The target was the transcriptional repressor NrdR from Planctomycetota.

Target sequence: MLGLVGNPDKQPWRSMQCPYCKENRHRDKVIDSRLTEGGTVIRRRRECPSCQRRYTTYERVEETVRLLVVKKDGTRAPYEREKLFGGLQRACWKRSISAEALTDIINEVEEQVFRQFDREVPSAFLGEAVALRLRKIDKIAYLRFASLYHEFQMVDDFIQEAKDILDRDKQEVDGQQELFHEPPTE

Starting binder: GLSPYLERHVRKLRELADAFAADEEDEDFARFFRAMAEDPEFLRDYDRGDSREEQRRVFRRFLRAHLQ

Modelled complex:
């Protein structure tokens, strides 16, 4: 017996609180464990040693993202990977783009979002982050995605976006040429 | 004929098409801009749009027709 018997608040491990009698000082007994939902969730049947009632718990890896998407009108909705992926799939319909490439885009955008945002992300940021990556793969799919997600309203918006793409490509080439042609210091 | 507003956009679309056509990798992109600049049904419907929402609807219809 360690010296913790007289001070239950200092025990090294806390037991799950019984949902019926609220006891949390005794380890419950796991009487059954099964994998559910394709092996991603452990369903456990537990018995409280204090009141002998049984209850079920579900053990799953905590999703690291509880982000809200802030829309243009200020309303908030939960971030849903499936919604973002679905928009990307629609933009790429009949384009020769692999499902793996689409998955990579989403993974990279999520990594960027999780790094920069804790609780809320503007919908515009999500759209732009996807669009920038898609532009490098297929510029037509990019325009479809941007038109679906950003609601291009006029030909002006479309022209300006195409000019911005062209200017970015030119700046990258010019910058590369400047680096290679910069005279060495002797 | 087309309004001066849309005539200016047609010129810009053709310029963009030419600029992208300089790179063989961008040929599909160049063709898309050229199709927009030269589709008489699109240009007519867009030029006659009475509201921002109608012009958006015409633009989205064009995208569906040429990206599917």
């Amino acid at each position: 017996m360690l010296g913790l018997v007289g001070n239950p608040d200092k025990q090294p491990w806390r037991s799950m609180q019984c949902p019926y009698c609220k006891e949390n000082r005794h380890r419950d007994k796991v009487i059954d464990s099964r994998l559910t939902e394709g092996g991603t969730v452990i369903r456990r049947r537990r018995e409280c040693p204090s009141c002998q009632r049984r209850y079920t718990t579900y053990e799953r890896v905590e999703e690291t993202v509880r982000l809200l998407v802030v829309k243009k009108d200020g309303t908030r909705a939960p971030y849903e990977r499936e919604k973002l992926f679905g928009g990307l799939q629609r933009a790429c319909w009949k384009r020769s783009i692999s499902a793996e490439a689409l998955t990579d885009i989403i993974n990279e955008v999520e990594e960027q979002v999780f790094r920069q945002f804790d609780r809320e992300v503007p919908s515009a940021f999500l759209g732009e982050a996807v669009a920038l990556r898609l532009r490098k793969i297929d510029k037509i799919a990019y325009l479809r995605f941007a038109s679906l997600y950003h609601e291009f309203q006029m030909v002006d918006d479309f022209i300006q976006e195409a000019k911005d793409i062209l200017d970015r490509d030119k700046q990258e080439v010019d910058g590369q040429q400047e680096l290679f042609h910069e005279p060495p210091t002797e | 004929g087309l309004s001066p507003y849309l005539e200016r956009h047609v010129r810009k679309l053709r310029e963009l098409a030419d600029a992208f056509a300089a790179d063989e990798e961008d040929e599909d992109f160049a063709r898309f801009f050229r199709a927009m600049a030269e589709d008489p049904e699109f240009l007519r419907d867009y030029d006659r749009g009475d509201s921002r929402e109608e012009q958006r609807r015409v633009f989205r219809r064009f995208l569906r027709a040429h990206l599917q």

No binding was measured; all structures and outcomes are computed predictions.

Round 1 applied L16->K, Y46->R and R56->Y to the starting binder, the first baseline. L16 had rested on target I159, A162 and K163, Y46 had hydrogen-bonded to the target's V155 backbone, and R56 had touched target Q153. With these swaps, predicted binding came out far weaker, and they were dropped. No reliable pose emerged, possibly because two new charges faced largely nonpolar surface.

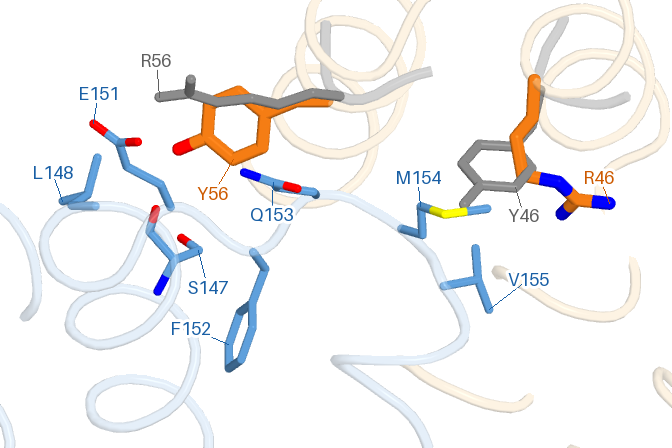
R56->Y and Y46->R (old side chains gray, new orange) near target Q153, M154 and V155 (blue). In every panel, a dashed line is a polar contact in that particular model; the text counts only contacts that most of the models share.

Round 2 combined K12->Q, Q55->K and F59->D. K12 had touched target I159 near the like-charged K163, Q55 had grazed target M154, and F59 had lain against target F152 and F158. Recognition was predicted to improve, and this variant became the baseline. Q12 retained I159, K55 made no steady contact, and D59 met target M154 and hydrogen-bonded to the V155 backbone. Target D156 traded hydrogen bonds from binder Y5 and H9 for a salt bridge with binder R8. Reduced repulsion and the new backbone bond may both have helped.

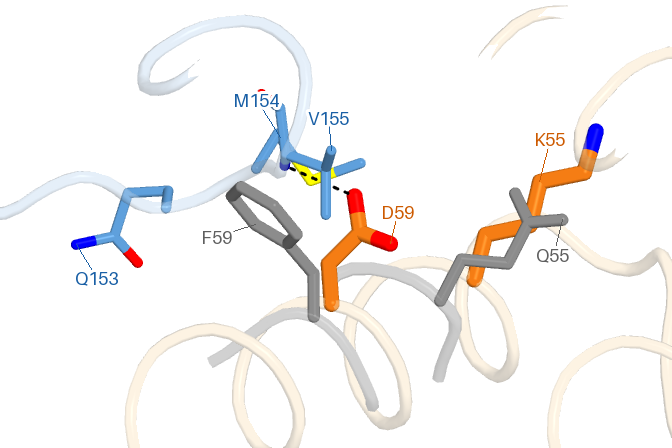
F59->D and Q55->K near target Q153, M154 and V155.

Round 3 introduced F33->L and R52->F. F33 had contacted target L143, F158 and A162, while R52 had no steady partner. In this variant, modelled recognition was better, and both swaps were carried forward. L33 kept only F158, F52 reached target M154, and binder H9 regained its bond to target D156. The added nonpolar contact at M154 plausibly contributed, although neither swap was tested alone.

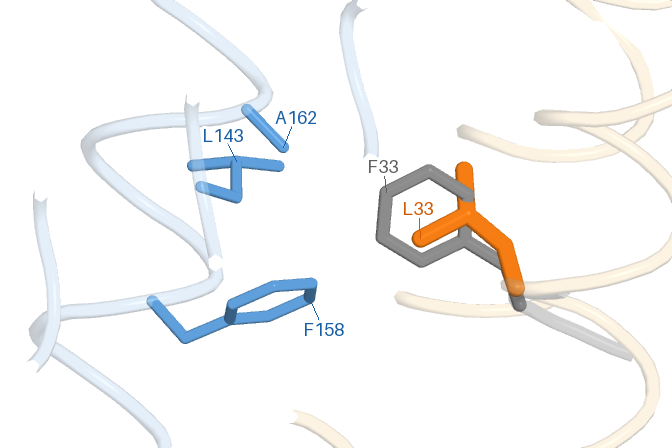
F33->L near target L143, F158 and A162.

Round 4 tested L16->N and F29->L. L16 had touched target A162 and K163, and F29 had covered target K139, I140 and L143. When these swaps were made, predicted binding fell sharply, and the baseline stood. The binder had no dependable placement, suggesting that a polar amide and a smaller side chain together left too little hydrophobic packing.

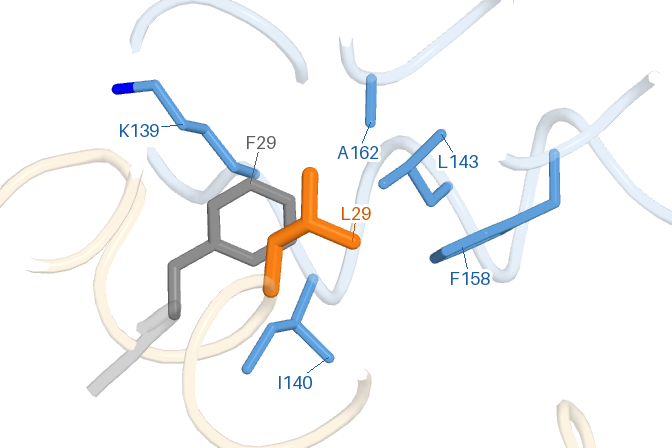
F29->L near target K139, I140 and L143.

Round 5 made D26->E, R56->F and D59->F. D26 had formed a salt bridge with target K139, while R56 and D59 had hydrogen-bonded to target Q153 and the V155 backbone, respectively. With these swaps, computed binding came out far weaker than for the baseline, which was kept. The pose was uncertain, perhaps because neither phenylalanine could replace the hydrogen bonds.

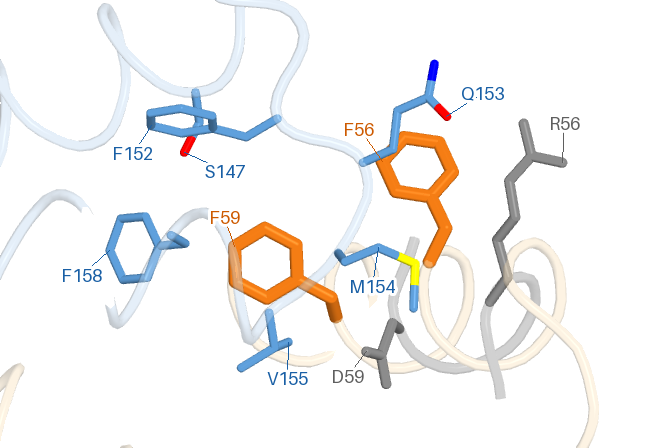
D59->F and R56->F near target Q153, M154 and V155.

Round 6 altered the first helix through R8->G, H9->S and Q12->D. R8 and H9 had both bonded to target D156, H9 had also covered target V155 and I159, and Q12 had touched I159. Recognition was expected to deteriorate greatly, and the swaps were discarded. In a shifted pose, S9 still bonded to D156 and D12 paired with target K163. These contacts apparently could not offset losing the arginine's salt bridge and the histidine's packing.

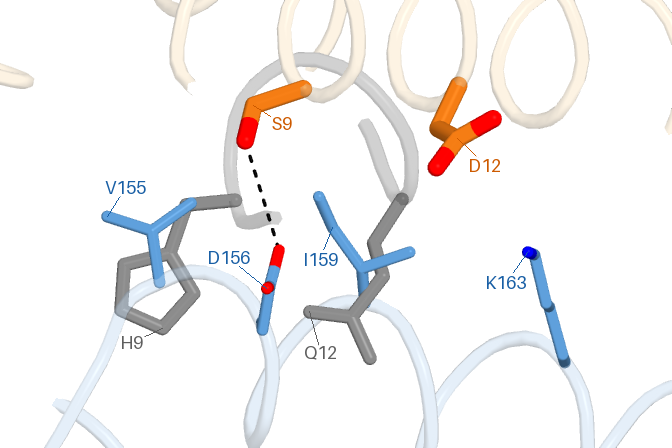
H9->S and Q12->D near target D156, I159 and K163.

Round 7 paired M36->L with D59->L. M36 had leaned on target F158, and D59 had engaged target M154 and V155. In this variant, predicted recognition was much poorer, leaving the baseline in place. No convincing complex formed. Leucine's side chain cannot hydrogen-bond as D59 did, and its branched shape may have fitted F158 less well than flexible methionine.

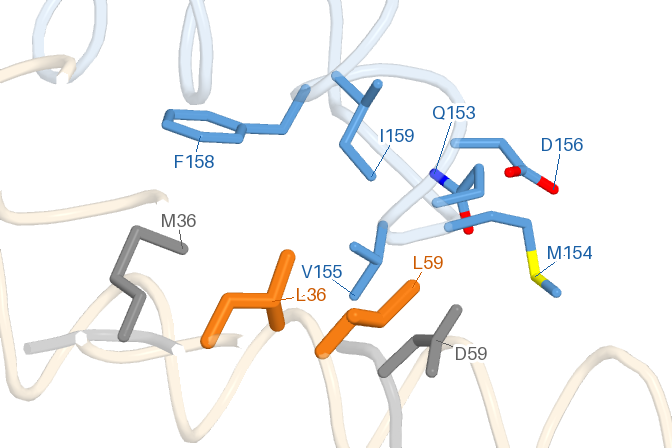
D59->L and M36->L near target M154, V155 and F158.

Round 8 tried L2->N and E41->A, at loop and third-helix positions without steady target contacts. When these swaps were made, predicted binding stayed about level, and the baseline was retained. Neither new residue engaged the target, which probably explained the indifference.

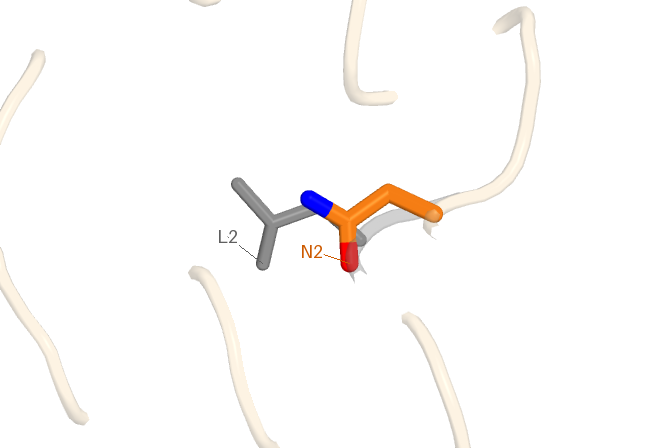
L2->N, with no target residue close enough to draw.

Round 9 applied R8->H and H9->F to the two residues bonded to target D156. With these swaps, modelled binding came out far weaker, and neither was kept. The pose moved, H8 made no lasting contact, and F9 touched only target V155 and I159. Leaving the D156 carboxylate without these polar partners was the likely cost.

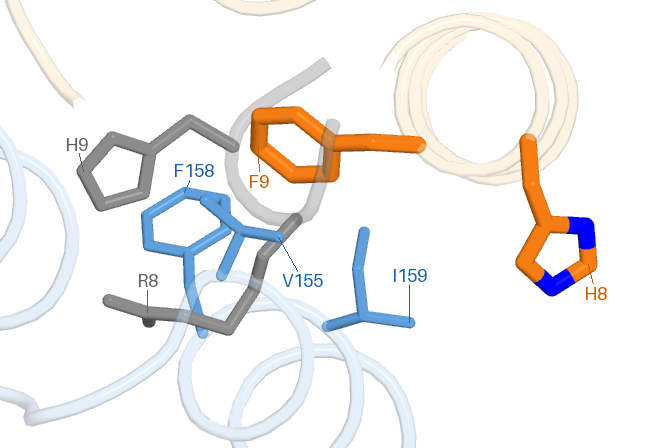
H9->F and R8->H near target V155, F158 and I159.

Round 10 combined H9->Y, Q12->E and D59->L. The old residues had, respectively, bonded to target D156, touched target I159 and bonded to the target's V155 backbone. Recognition was predicted to deteriorate severely, so the baseline held. No trustworthy pose was found. The bulkier tyrosine and the lost aspartate were both plausible causes.

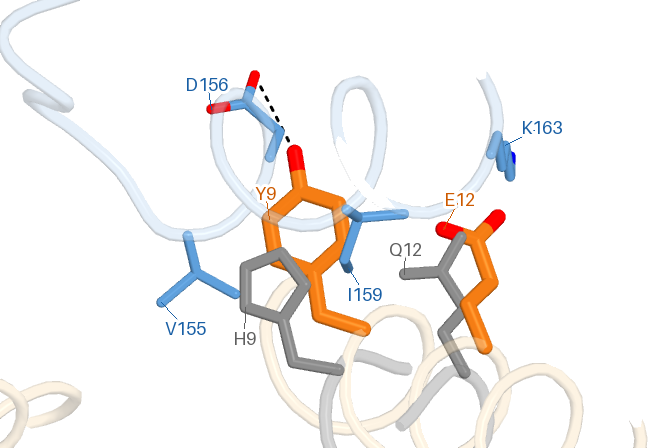
H9->Y and Q12->E near target D156, I159 and K163.

Round 11 joined F32->V to D59->L. F32 had rested on target I140, and D59 on target M154 and V155. In this variant, computed recognition was much poorer, and it was set aside. V32 only brushed target I140 and F158, while L59 contacted target F152, M154 and V155 without the backbone bond. Binder R8 also lost its salt bridge. The new nonpolar contacts seemingly did not compensate.

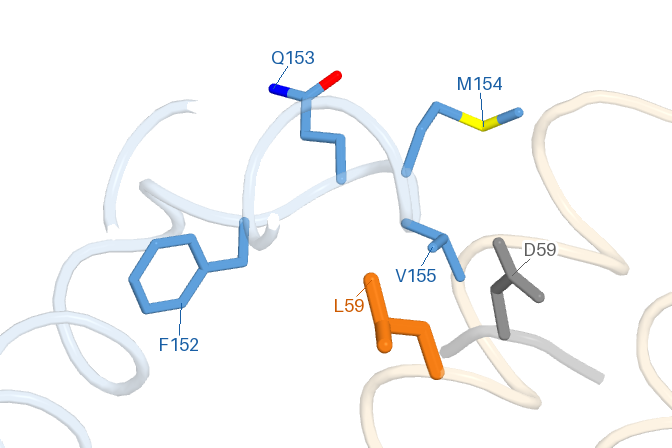
D59->L near target F152, M154 and V155.

Round 12 comprised R8->K, Y46->A and L63->A. R8 had paired with target D156, Y46 had no steady contact in this baseline, and L63 had nestled among target F152, M154, V155 and F158. When these swaps were made, predicted binding dropped steeply, and they were rejected. K8 scarcely reached D156, and neither alanine engaged the target. Uncovering the hydrophobic patch and losing the salt bridge probably both mattered.

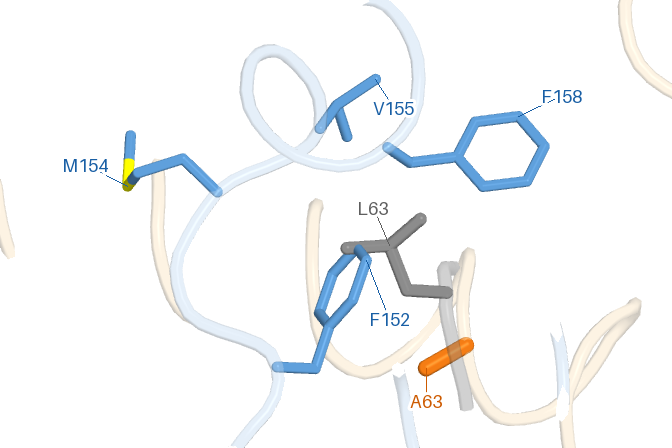
L63->A near target F152, M154, V155 and F158.

Round 13 tested Y5->R and H9->F. Y5 had grazed target M154, and H9 had contacted target V155, D156 and I159. With these swaps, expected binding came out far weaker, and the baseline remained. The binder shifted, R5 found no partner, F9 kept only V155, and binder R8 parted from D156. As in round 9, this suggested that a nonpolar ring was a poor substitute for histidine.

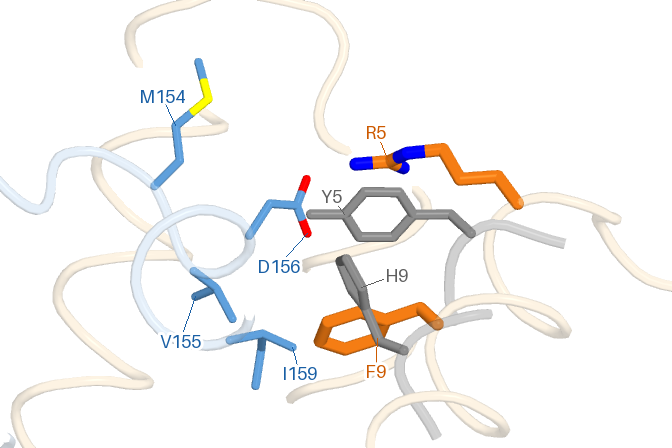
H9->F and Y5->R near target M154, V155 and D156.

Round 14 made L16->N, F20->P and D59->L. L16 had touched target A162 and K163, F20 had spanned target K139, I165 and L166, and D59 had bonded to the target's V155 backbone. Recognition was predicted to deteriorate markedly, and none of the swaps advanced. The binder could not be placed reliably. Besides the lost packing and hydrogen bond, proline may have distorted the first helix.

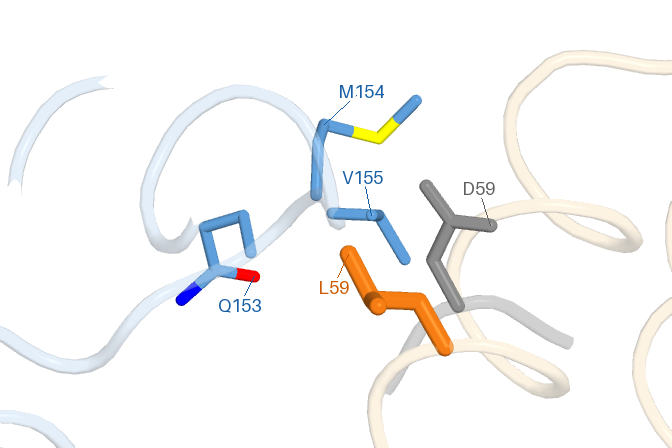
D59->L near target Q153, M154 and V155.

Round 15 introduced D23->Q, D28->E and F29->K. D23 had no steady partner, D28 had paired with target R95, and F29 had covered target K139, I140 and L143. In this variant, modelled recognition was much poorer, and the baseline was unchanged. The pose was unresolved. Lysine was probably ill suited to a nonpolar patch beside the positive K139.

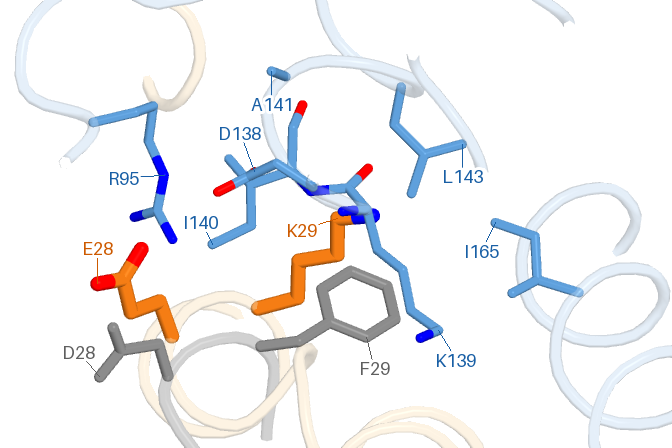
F29->K and D28->E near target R95, K139, I140 and L143.

Round 16 applied L6->I and V10->P at first-helix positions lacking steady target contacts. When these swaps were made, predicted binding went up, and both were kept. Neither new residue engaged the target, but the pose shifted. Binder F29 gained target I165, binder L43 met target V155, and binder Y46 bonded to the target's F152 backbone. Binder L13 and L33 left target F158, and binder F52 left target M154. The contacts did not explain how these swaps produced the gain.

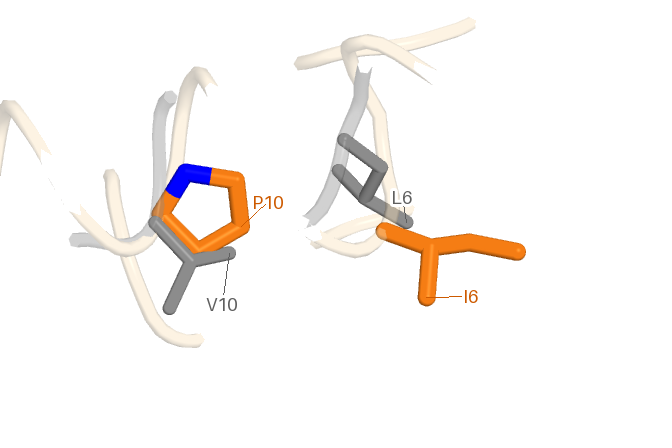
L6->I and V10->P, with no target residue close enough to draw.

This variant was the best overall, carrying L6->I, V10->P, K12->Q, F33->L, R52->F, Q55->K and F59->D. It was predicted to be far better than the start, with a confidently modelled interface.

Final binder: GLSPYIERHPRQLRELADAFAADEEDEDFARFLRAMAEDPEFLRDYDRGDSFEEKRRVDRRFLRAHLQ

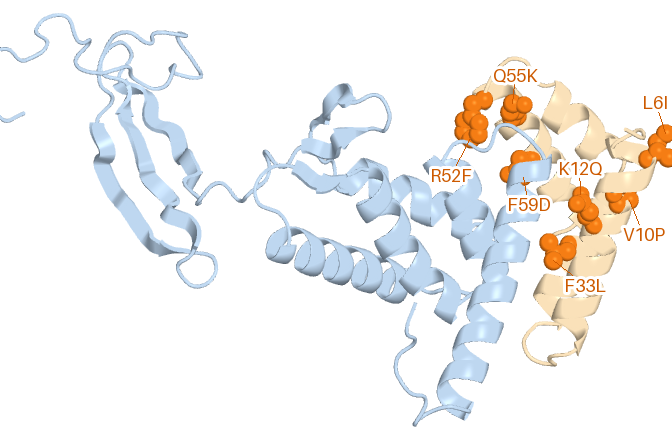
The final complex, with the target pale blue, the binder pale orange and side chains that differ from the start as orange spheres.

Overall, the predictions favored large hydrophobic side chains against the target's helices: binder L16 on I159 and A162, binder F20 on I165 and L166, binder F29 and F32 around I140, and binder M36 on F158. Around this core they favored complementary polar groups, with binder R8 and H9 at target D156, binder D26 and D28 at target K139 and R95, and a neutral binder Q12 near target K163.

The target's F152 to V155 segment appeared to want both nonpolar cover and backbone hydrogen bonds. Binder D59 and L63 supplied these before the last shift in pose, and binder L43, Y46, D47 and K55 did so afterwards. Because swaps always came in groups, individual roles remained inferences. On that basis, the predictions argued against polar residues at binder position 16, smaller side chains at 20, 29, 32 or 63, nonpolar replacements for D59, and disturbing the R8 and H9 pair at target D156.